The surface this nanobody covers on the P-II family nitrogen regulator of Kiloniella laminariae is mostly loop. One stretch presents a tryptophan among charged residues, another is rich in tyrosine, and parts of helices and strands complete the site.

Target sequence: MSDKKQPKLVVIITESVIETTLLTDLEVLGVKGFTISDVRGRGHRGTRAGEWGIDGNIRIEIVCGESLSDQILAFLEQKYYDNYAMITYCSDVSVIRPEKFLG

Starting nanobody: QVQLVESGGGLVQAGGSLRLSCAASGLTSNVNARGWFRQAPGKEREFVAAIFLLGPTKYADSVKGRFTISRDNSKNTQYLQMNSLKPEDTAVYYCAARVYNRGSGGSYTDYWGQGTQVTVSS

A model of the two together, with the target as the first chain:
């Protein structure tokens, strides 16, 4: 699949405790840039937050091509989705100077 | 069918060390974290230490630098090394595991051991 025509925004919302590990994995996949923010939220699914020394959640944003976005989603499903609360979604976006993000 | 069984507790003088072990059975997959909690008489159970799958360790402030959590996945066992023990560390120590359940929208389930007494004399 060519990823040269449509930039994608991949968003990952998950537990902050895995930030360093997750960012390392994303860099190995070829993610070159990202933005991280601390976030708060309430999901449909309860958690026993606070009892395990857990400090909250992060949101990671990645602009990339379609091929890399597909690889990211598949990787997260394989390695993280069964063991951590995680929401991942992908959308089409328009960016200035898109060639920087598409490879 | 999940069982967590602690061992290694006992009586020790202040400044001493103990190593707690916890053997787990019936944990199959989706373990998110392994941890230790403690409860002193008349107090609520409190967090001591955790080690997360693919992630870092976390410690209560009162034990940082003195306690170390570790695990051996091949033996399905976790450990708590307790050094420089103080009378304030006297408590029943509980082994715990946190499992993530993805079905039905996702949730966490905690499993607990029955506890082992640690007594630190002055």
């Amino acid at each position: 699949m060519s990823d040269k025509k449509q930039p994608k925004l991949v968003v990952i919302i998950t537990e902050s405790v895995i930030e360093t590990t997750l960012l390392t994995d994303l860099e190995v996949l070829g993610v070159k840039g990202f933005t991280i923010s601390d976030v708060r939220g309430r999901g449909h699914r309860g958690t026993r937050a606070g009892e395990w020394g857990i400090d909250g959640n992060i949101r990671i944003e990645i602009v990339c091509g379609e091929s890399l976005s597909d690889q990211i989603l598949a990787f997260l499903e394989q390695k993280y989705y069964d063991n951590y609360a995680m929401i991942t979604y992908c959308s089409d976006v328009s960016v200035i100077r898109p060639e920087k993000f598409l490879g | 069918q999940v069982q967590l069984v602690e061992s290694g507790g006992g009586l020790v003088q202040a400044g001493g060390s103990l190593r707690l072990s916890c053997a787990a059975s019936g944990l199959t997959s989706n373990v998110n974290a392994r941890g230790w909690f403690r409860q002193a008489p008349g107090k609520e159970r409190e967090f001591v230490a955790a080690i997360f799958l693919l992630g870092p360790t976390k410690y209560a402030d009162s034990v940082k630098g003195r306690f170390t959590i570790s695990r051996d996945n091949s033996k399905n066992t976790q450990y708590l090394q307790m050094n420089s023990l103080k009378p304030e560390d006297t408590a029943v120590y509980y082994c715990a595991a946190r499992v993530y359940n993805r079905g039905s929208g996702g949730s966490y389930t905690d499993y607990w051991g029955q506890g082992t007494q640690v007594t630190v004399s002055s």

Every structure and binding outcome here is computed rather than measured. Numbering runs sequentially along each chain, with no antibody scheme. Each variant changes the binder and is compared with the template, the best design so far.

## P56D in CDR2

Problem: Binder Pro56 rests against target Val17. True or false: P56D would cost the binder some predicted binding.

Solution: True, predicted binding is lost. Asp56 keeps the contact and hydrogen-bonds to target Thr21, so the cost may lie in losing proline's rigidity or placing a charge beside valine.

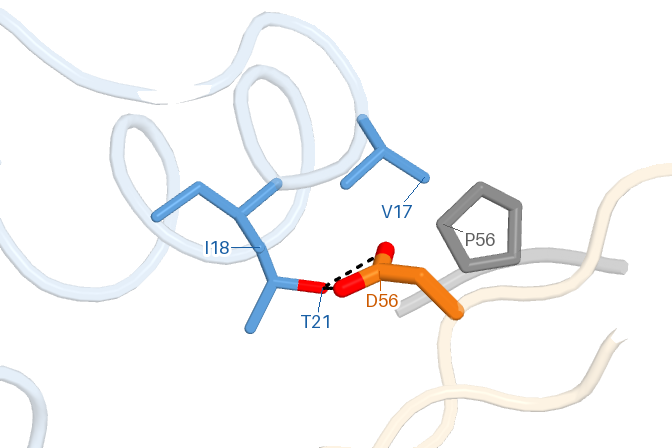
P56D is shown near target Val17, Ile18 and Thr21, with the old side chain gray, the new one orange and target residues blue. Only one of the repeated predictions is pictured each time, with dashes for its possible hydrogen bonds; the text follows the consensus of the predictions, so the two can differ.

## G55S in CDR2

Problem: Binder Gly55 has no consistent target contact. Can G55S be regarded as beneficial for modelled engagement?

Solution: No, it is inconsequential, and the template stays. Ser55 touches target Val17 and hydrogen-bonds to its backbone, with no evident payoff.

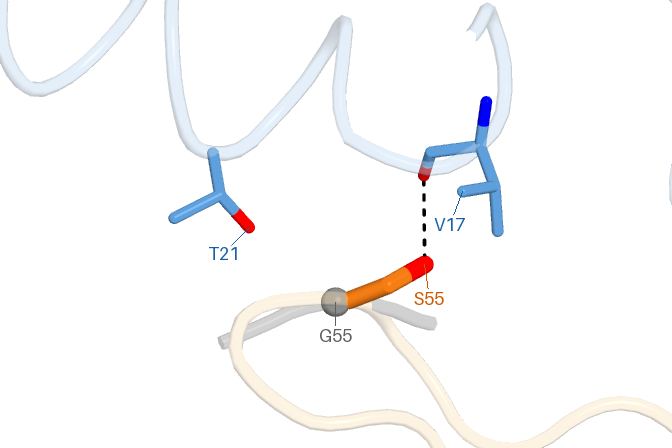
G55S is shown with target Val17 and Thr21.

## L53R+A97T in CDR2 and CDR3

Problem: Binder Leu53 lies against target Asn83, its backbone hydrogen-bonding to Tyr84, while binder Ala97 grazes target Trp52. Does L53R+A97T do anything to predicted binding?

Solution: Yes, it weakens it. The complex cannot be modelled reliably, so neither change can be singled out.

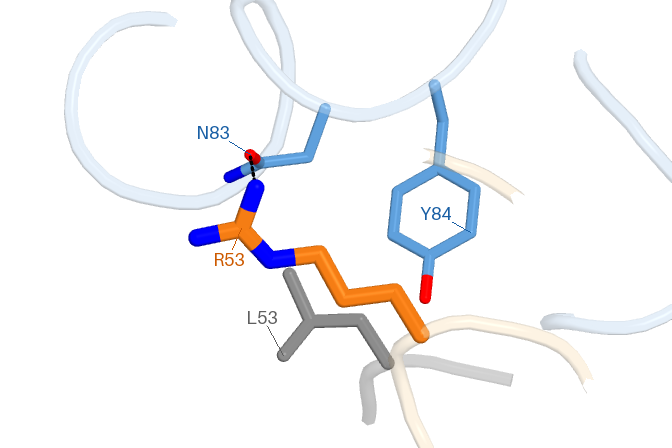
L53R is shown with target Asn83 and Tyr84.

## N30S+G55W in CDR1 and CDR2

Problem: Binder Asn30 brushes target Asp82 and Asn83, and binder Gly55 has no steady partner. Is the effect of N30S+G55W on computed affinity positive, negative, or null?

Solution: Negative. The binder's placement becomes uncertain, leaving no contacts to explain the loss.

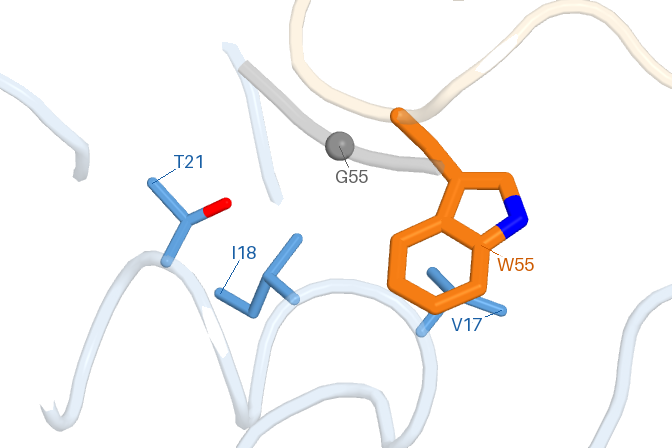
G55W is shown with target Val17, Ile18 and Thr21.

## Y100T+Y108V in CDR3

Problem: Binder Tyr100 lies along target Asp82 through Ala85. Binder Tyr108 touches and hydrogen-bonds to target Glu15 and the Ala85 backbone. True or false: Y100T+Y108V would cost predicted binding.

Solution: True, and the loss is large. No dependable arrangement emerges; the two small side chains probably cannot span the surface the rings cover.

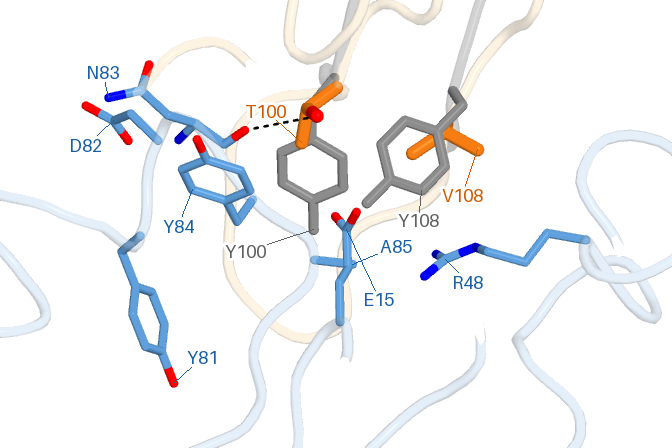
Y100T+Y108V is shown with target Glu15, Arg48 and Tyr81 through Ala85.

## N32L+Y100N in CDR1 and CDR3

Problem: Binder Asn32 hydrogen-bonds to the target's Asn83 backbone and touches Tyr84, on the loop that binder Tyr100 covers. Is N32L+Y100N expected to benefit engagement?

Solution: No, it is detrimental. The model is too uncertain to show new contacts, though either change could loosen the hold on that loop.

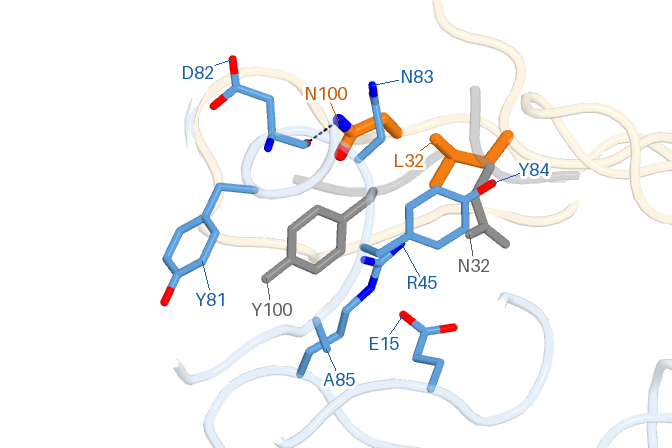
N32L+Y100N is shown with target Glu15, Arg45 and Tyr81 through Ala85.

## N30S in CDR1

Problem: Binder Asn30 only skims target Asp82 and Asn83. Does N30S alone do anything to predicted binding?

Solution: Not really, it's neutral, and it is not kept. Ser30 gains a hydrogen bond to target Asn83. This points to G55W as the trouble in the earlier pair: position 55 seems to have room for serine but not tryptophan.

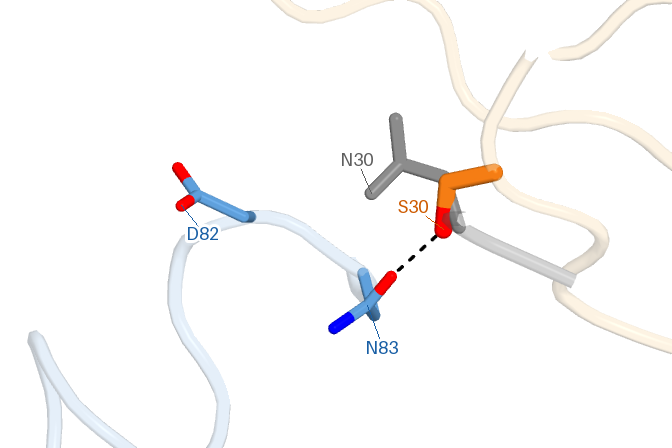
N30S is shown with target Asp82 and Asn83.

## F52V+Y100I in CDR2 and CDR3

Problem: Binder Phe52 sits against target Val17 and Ile54, and binder Tyr100 against target Asp82 through Ala85. Is the predicted effect of F52V+Y100I on affinity positive, negative, or null?

Solution: Negative. Val52 keeps both partners, but Ile100 loses target Asp82 and Ala85, and binder Arg98 loses its salt bridge to target Glu15. Either loss may contribute.

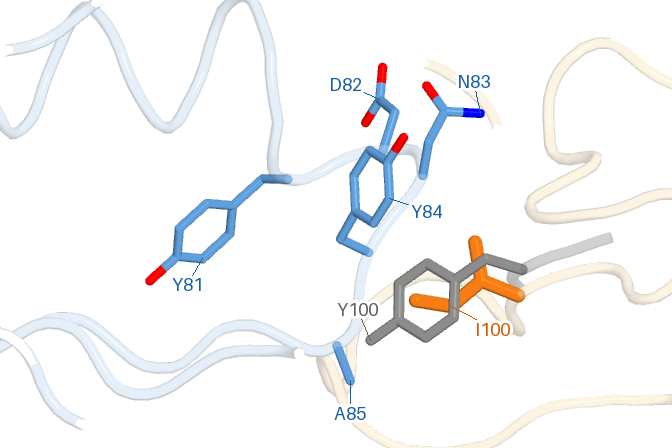
Y100I is shown with target Tyr81 through Ala85.

## N30T in CDR1

Problem: Binder Asn30 sits at the fringe of target Asp82 and Asn83. True or false: N30T would reduce modelled binding.

Solution: True. Thr30 leans on target Asn83, while binder Asn32, Leu53 and Leu54 rearrange their contacts around target Tyr84. Since serine is tolerated, threonine's branched shape may be responsible.

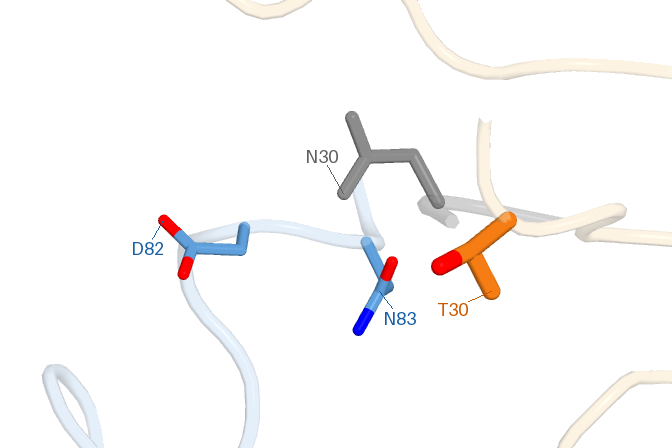
N30T is shown with target Asp82 and Asn83.

## D110N in CDR3

Problem: Binder Asp110 forms a salt bridge with target Arg48, touches and hydrogen-bonds to target Trp52, and lies near target Glu51. Can D110N be regarded as beneficial for predicted engagement?

Solution: Yes, greatly, and this variant becomes the template. Asn110 gives up the salt bridge but keeps the Trp52 contacts and hydrogen-bonds to Glu51. A neutral amide of similar shape likely turns repulsion between two acids into attraction.

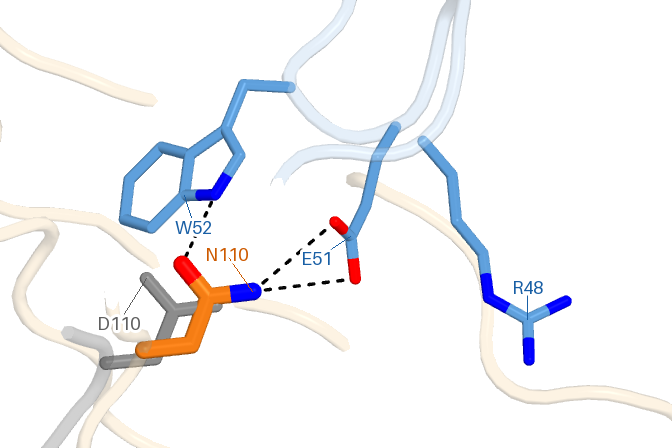
D110N is shown with target Arg48, Glu51 and Trp52.

## A50M in CDR2

Problem: Binder Ala50 nestles against target Trp52. Does A50M do anything to computed binding?

Solution: Yes, it weakens it sharply. Met50 reaches target Ile54 as well, but binder Ala33 loses target Trp52 and binder Phe47 loses target Gly53. The longer chain probably crowds the tryptophan's pocket.

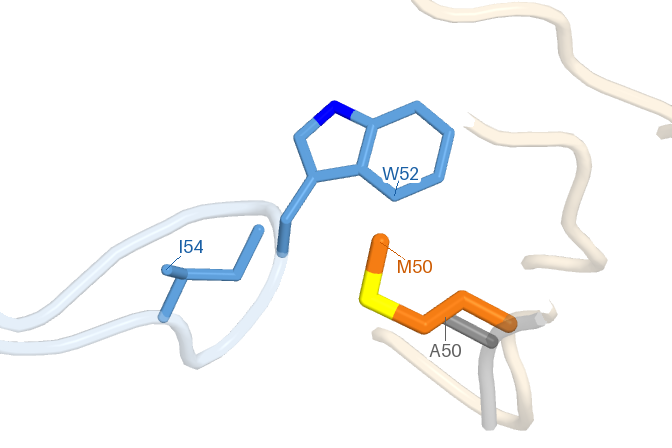
A50M is shown with target Trp52 and Ile54.

## G35V+G106S in CDR1 and CDR3

Problem: Binder Gly35 just reaches target Trp52, and binder Gly106 grazes target His44 and Arg45. Is the effect of G35V+G106S on predicted affinity positive, negative, or null?

Solution: Strongly negative. Ser106 remains peripheral, while Val35 presses on Trp52 and binder Ala33 loses touch with it. Crowding is again plausible, though neither change is tested alone.

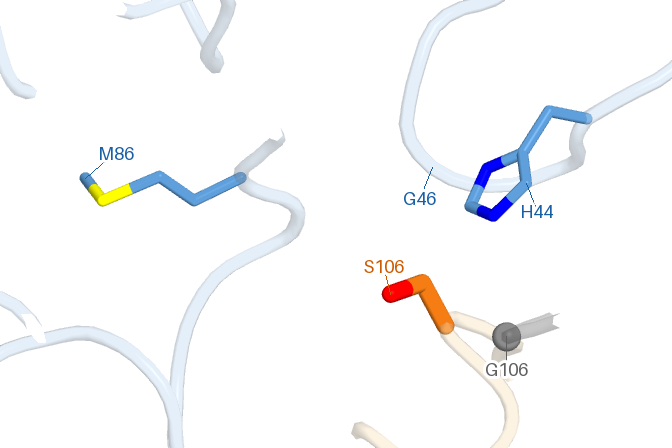
G106S is shown with target His44, Gly46 and Met86.

## R98Q in CDR3

Problem: Binder Arg98 forms a salt bridge with target Glu15 and lies against target Trp52. True or false: R98Q would cost predicted binding.

Solution: True, a great deal of it. The binder no longer settles into a reliable position, plausibly because the shorter, uncharged glutamine cannot supply the salt bridge.

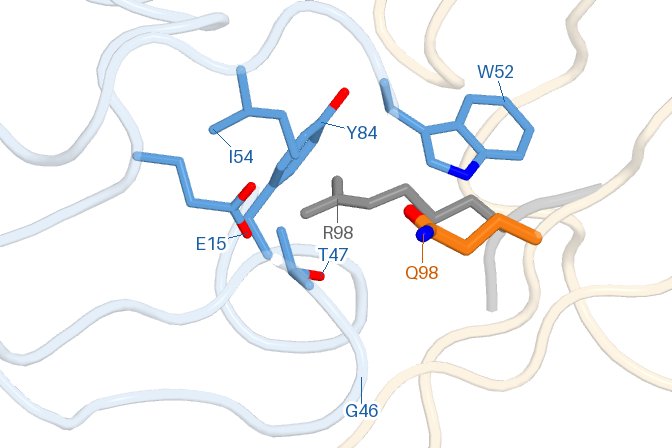
R98Q is shown with target residues including Glu15, Thr47 and Trp52.

## V31I+L53W in CDR1 and CDR2

Problem: The backbones of binder Val31 and Leu53 hydrogen-bond to target Asn83 and Tyr84 respectively, and Leu53 also touches Asn83. Is V31I+L53W beneficial for modelled engagement?

Solution: Yes, and both changes join D110N in the template. Ile31 keeps its backbone bond, while Trp53 adds a hydrogen bond to Asn83 and contact with Tyr84. Binder Leu54 also engages Tyr84, though binder Asn32 leaves it and bonds to target Glu15. The broad indole plausibly suits this polar, aromatic patch, but the gain belongs to the pair.

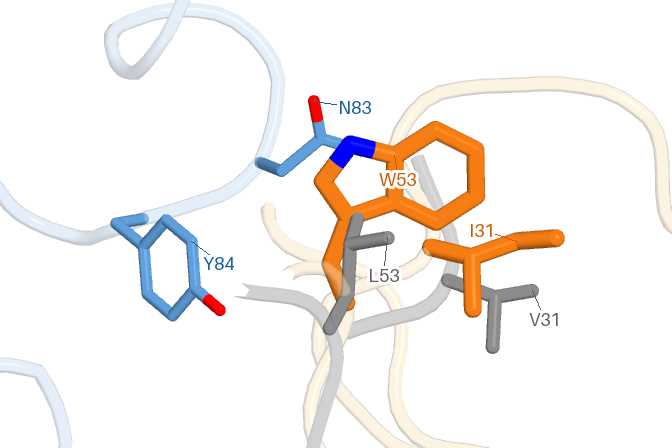
V31I+L53W is shown with target Asn83 and Tyr84.

## R102Y+Y108E in CDR3

Problem: Binder Arg102 hydrogen-bonds to the target backbone at Tyr81, Tyr84 and Met86. Binder Tyr108 bonds to target Glu15 and contacts His44 and Arg45. Does R102Y+Y108E do anything to predicted binding?

Solution: Yes, it weakens it severely. Tyr102 hardly reaches Tyr81, and Glu108 puts a negative charge beside Glu15. Lost hydrogen bonds and repulsion probably both count.

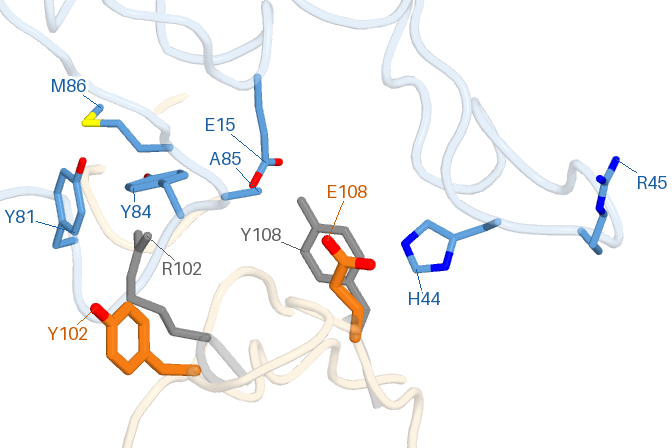
R102Y+Y108E is shown with target residues including Glu15, His44, Tyr81 and Met86.

## L54Y+R102H in CDR2 and CDR3

Problem: Binder Leu54 fits among target Thr21, Lys79, Tyr80 and Tyr84, while binder Arg102 holds the target backbone at Tyr81, Tyr84 and Met86. Is the computed effect of L54Y+R102H on affinity positive, negative, or null?

Solution: Negative. Tyr54 retains only Lys79. His102 touches target Tyr81 and Asp82 but keeps only the backbone bond to Tyr81. Tyrosine may fit leucine's niche poorly, and histidine may lack the necessary reach.

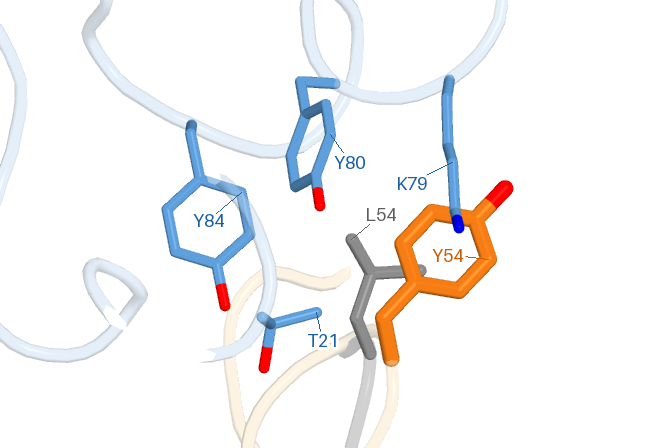
L54Y is shown with target Thr21, Lys79, Tyr80 and Tyr84.

## I31Y in CDR1

Problem: Binder Ile31 hydrogen-bonds through its backbone to target Asn83. True or false: I31Y would cost predicted binding.

Solution: False; predicted binding is retained, and the template keeps Ile31. Tyr31 makes the same backbone bond, suggesting the side chain matters little here.

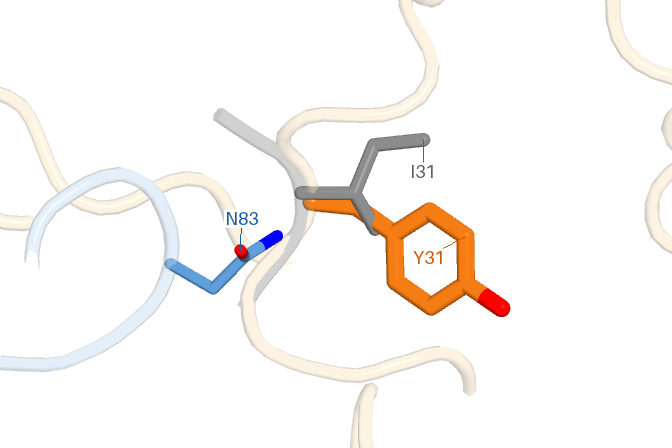
I31Y is shown with target Asn83.

## F52L+Y108R in CDR2 and CDR3

Problem: Binder Phe52 touches target Val17, Ile54 and Tyr84, and binder Tyr108 meets target Glu15, His44 and Arg45. Can F52L+Y108R be expected to benefit engagement?

Solution: No, it is highly detrimental. Leu52 keeps only Val17, and Arg108 forms a salt bridge with Glu15 but loses its other partners. Matching charges apparently cannot make up for the lost aromatic contacts.

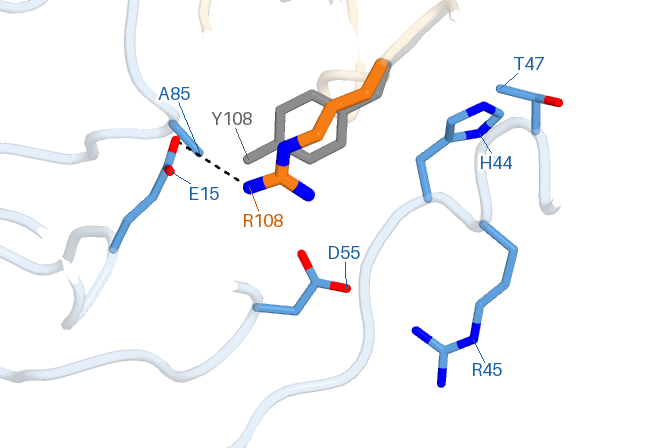
Y108R is shown with target residues including Glu15, His44 and Arg45.

## R98W in CDR3

Problem: Binder Arg98 pairs with target Glu15, hydrogen-bonds to target Thr47 and flanks target Trp52. Does R98W do anything to modelled binding?

Solution: Yes, it weakens it greatly. Trp98 touches target Thr47, Arg48 and Trp52 but makes no salt bridge. As with glutamine, the missing positive charge is the likely cause.

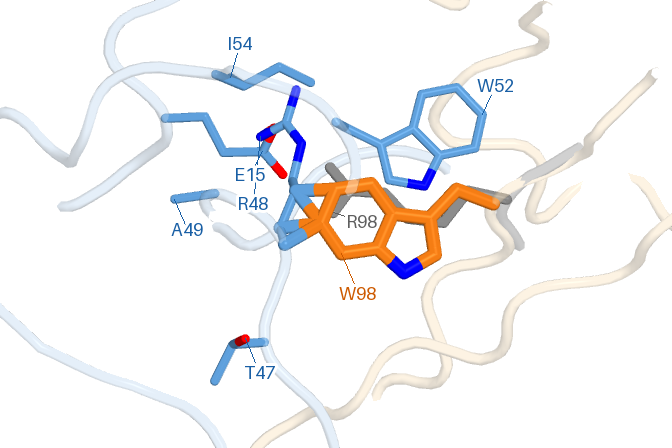
R98W is shown with target residues including Glu15, Thr47, Arg48 and Trp52.

## What this target wants

The best design is V31I+L53W+D110N, with a confidently modelled interface and far better predicted binding than the start.

Final nanobody: QVQLVESGGGLVQAGGSLRLSCAASGLTSNINARGWFRQAPGKEREFVAAIFWLGPTKYADSVKGRFTISRDNSKNTQYLQMNSLKPEDTAVYYCAARVYNRGSGGSYTNYWGQGTQVTVSS

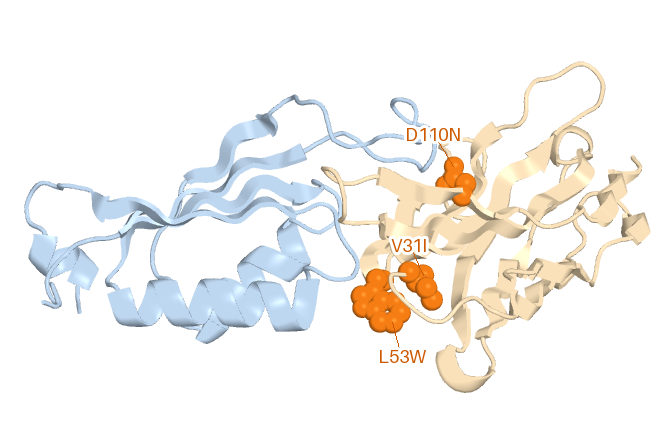
The final complex is shown with the target pale blue, the binder pale orange and side chains that differ from the start as orange spheres.

The predictions favor an uncrowded pocket for target Trp52, lined by binder Phe37 and Phe47 and the small Ala33, Ala50 and Ala96. Nearby, they favor a positive binder Arg98 facing target Glu15, and a neutral amide at binder position 110 near target Glu51.

Along the target's Lys79 to Met86 stretch, they favor binder Trp53 and Tyr100 for broad contact, Leu54 for compact hydrophobic fit and Arg102 for hydrogen bonds to backbone. Aromatic rings at binder positions 52 and 108 also look worth keeping. These preferences rest on paired changes, so each is less certain.

Binder position 31 appears tolerant, and positions 30 and 55 accept serine. The predictions argue against threonine at 30, aspartate at 56 or 110, removing the charge at 98, and added bulk at 50 and probably at 35 and 55.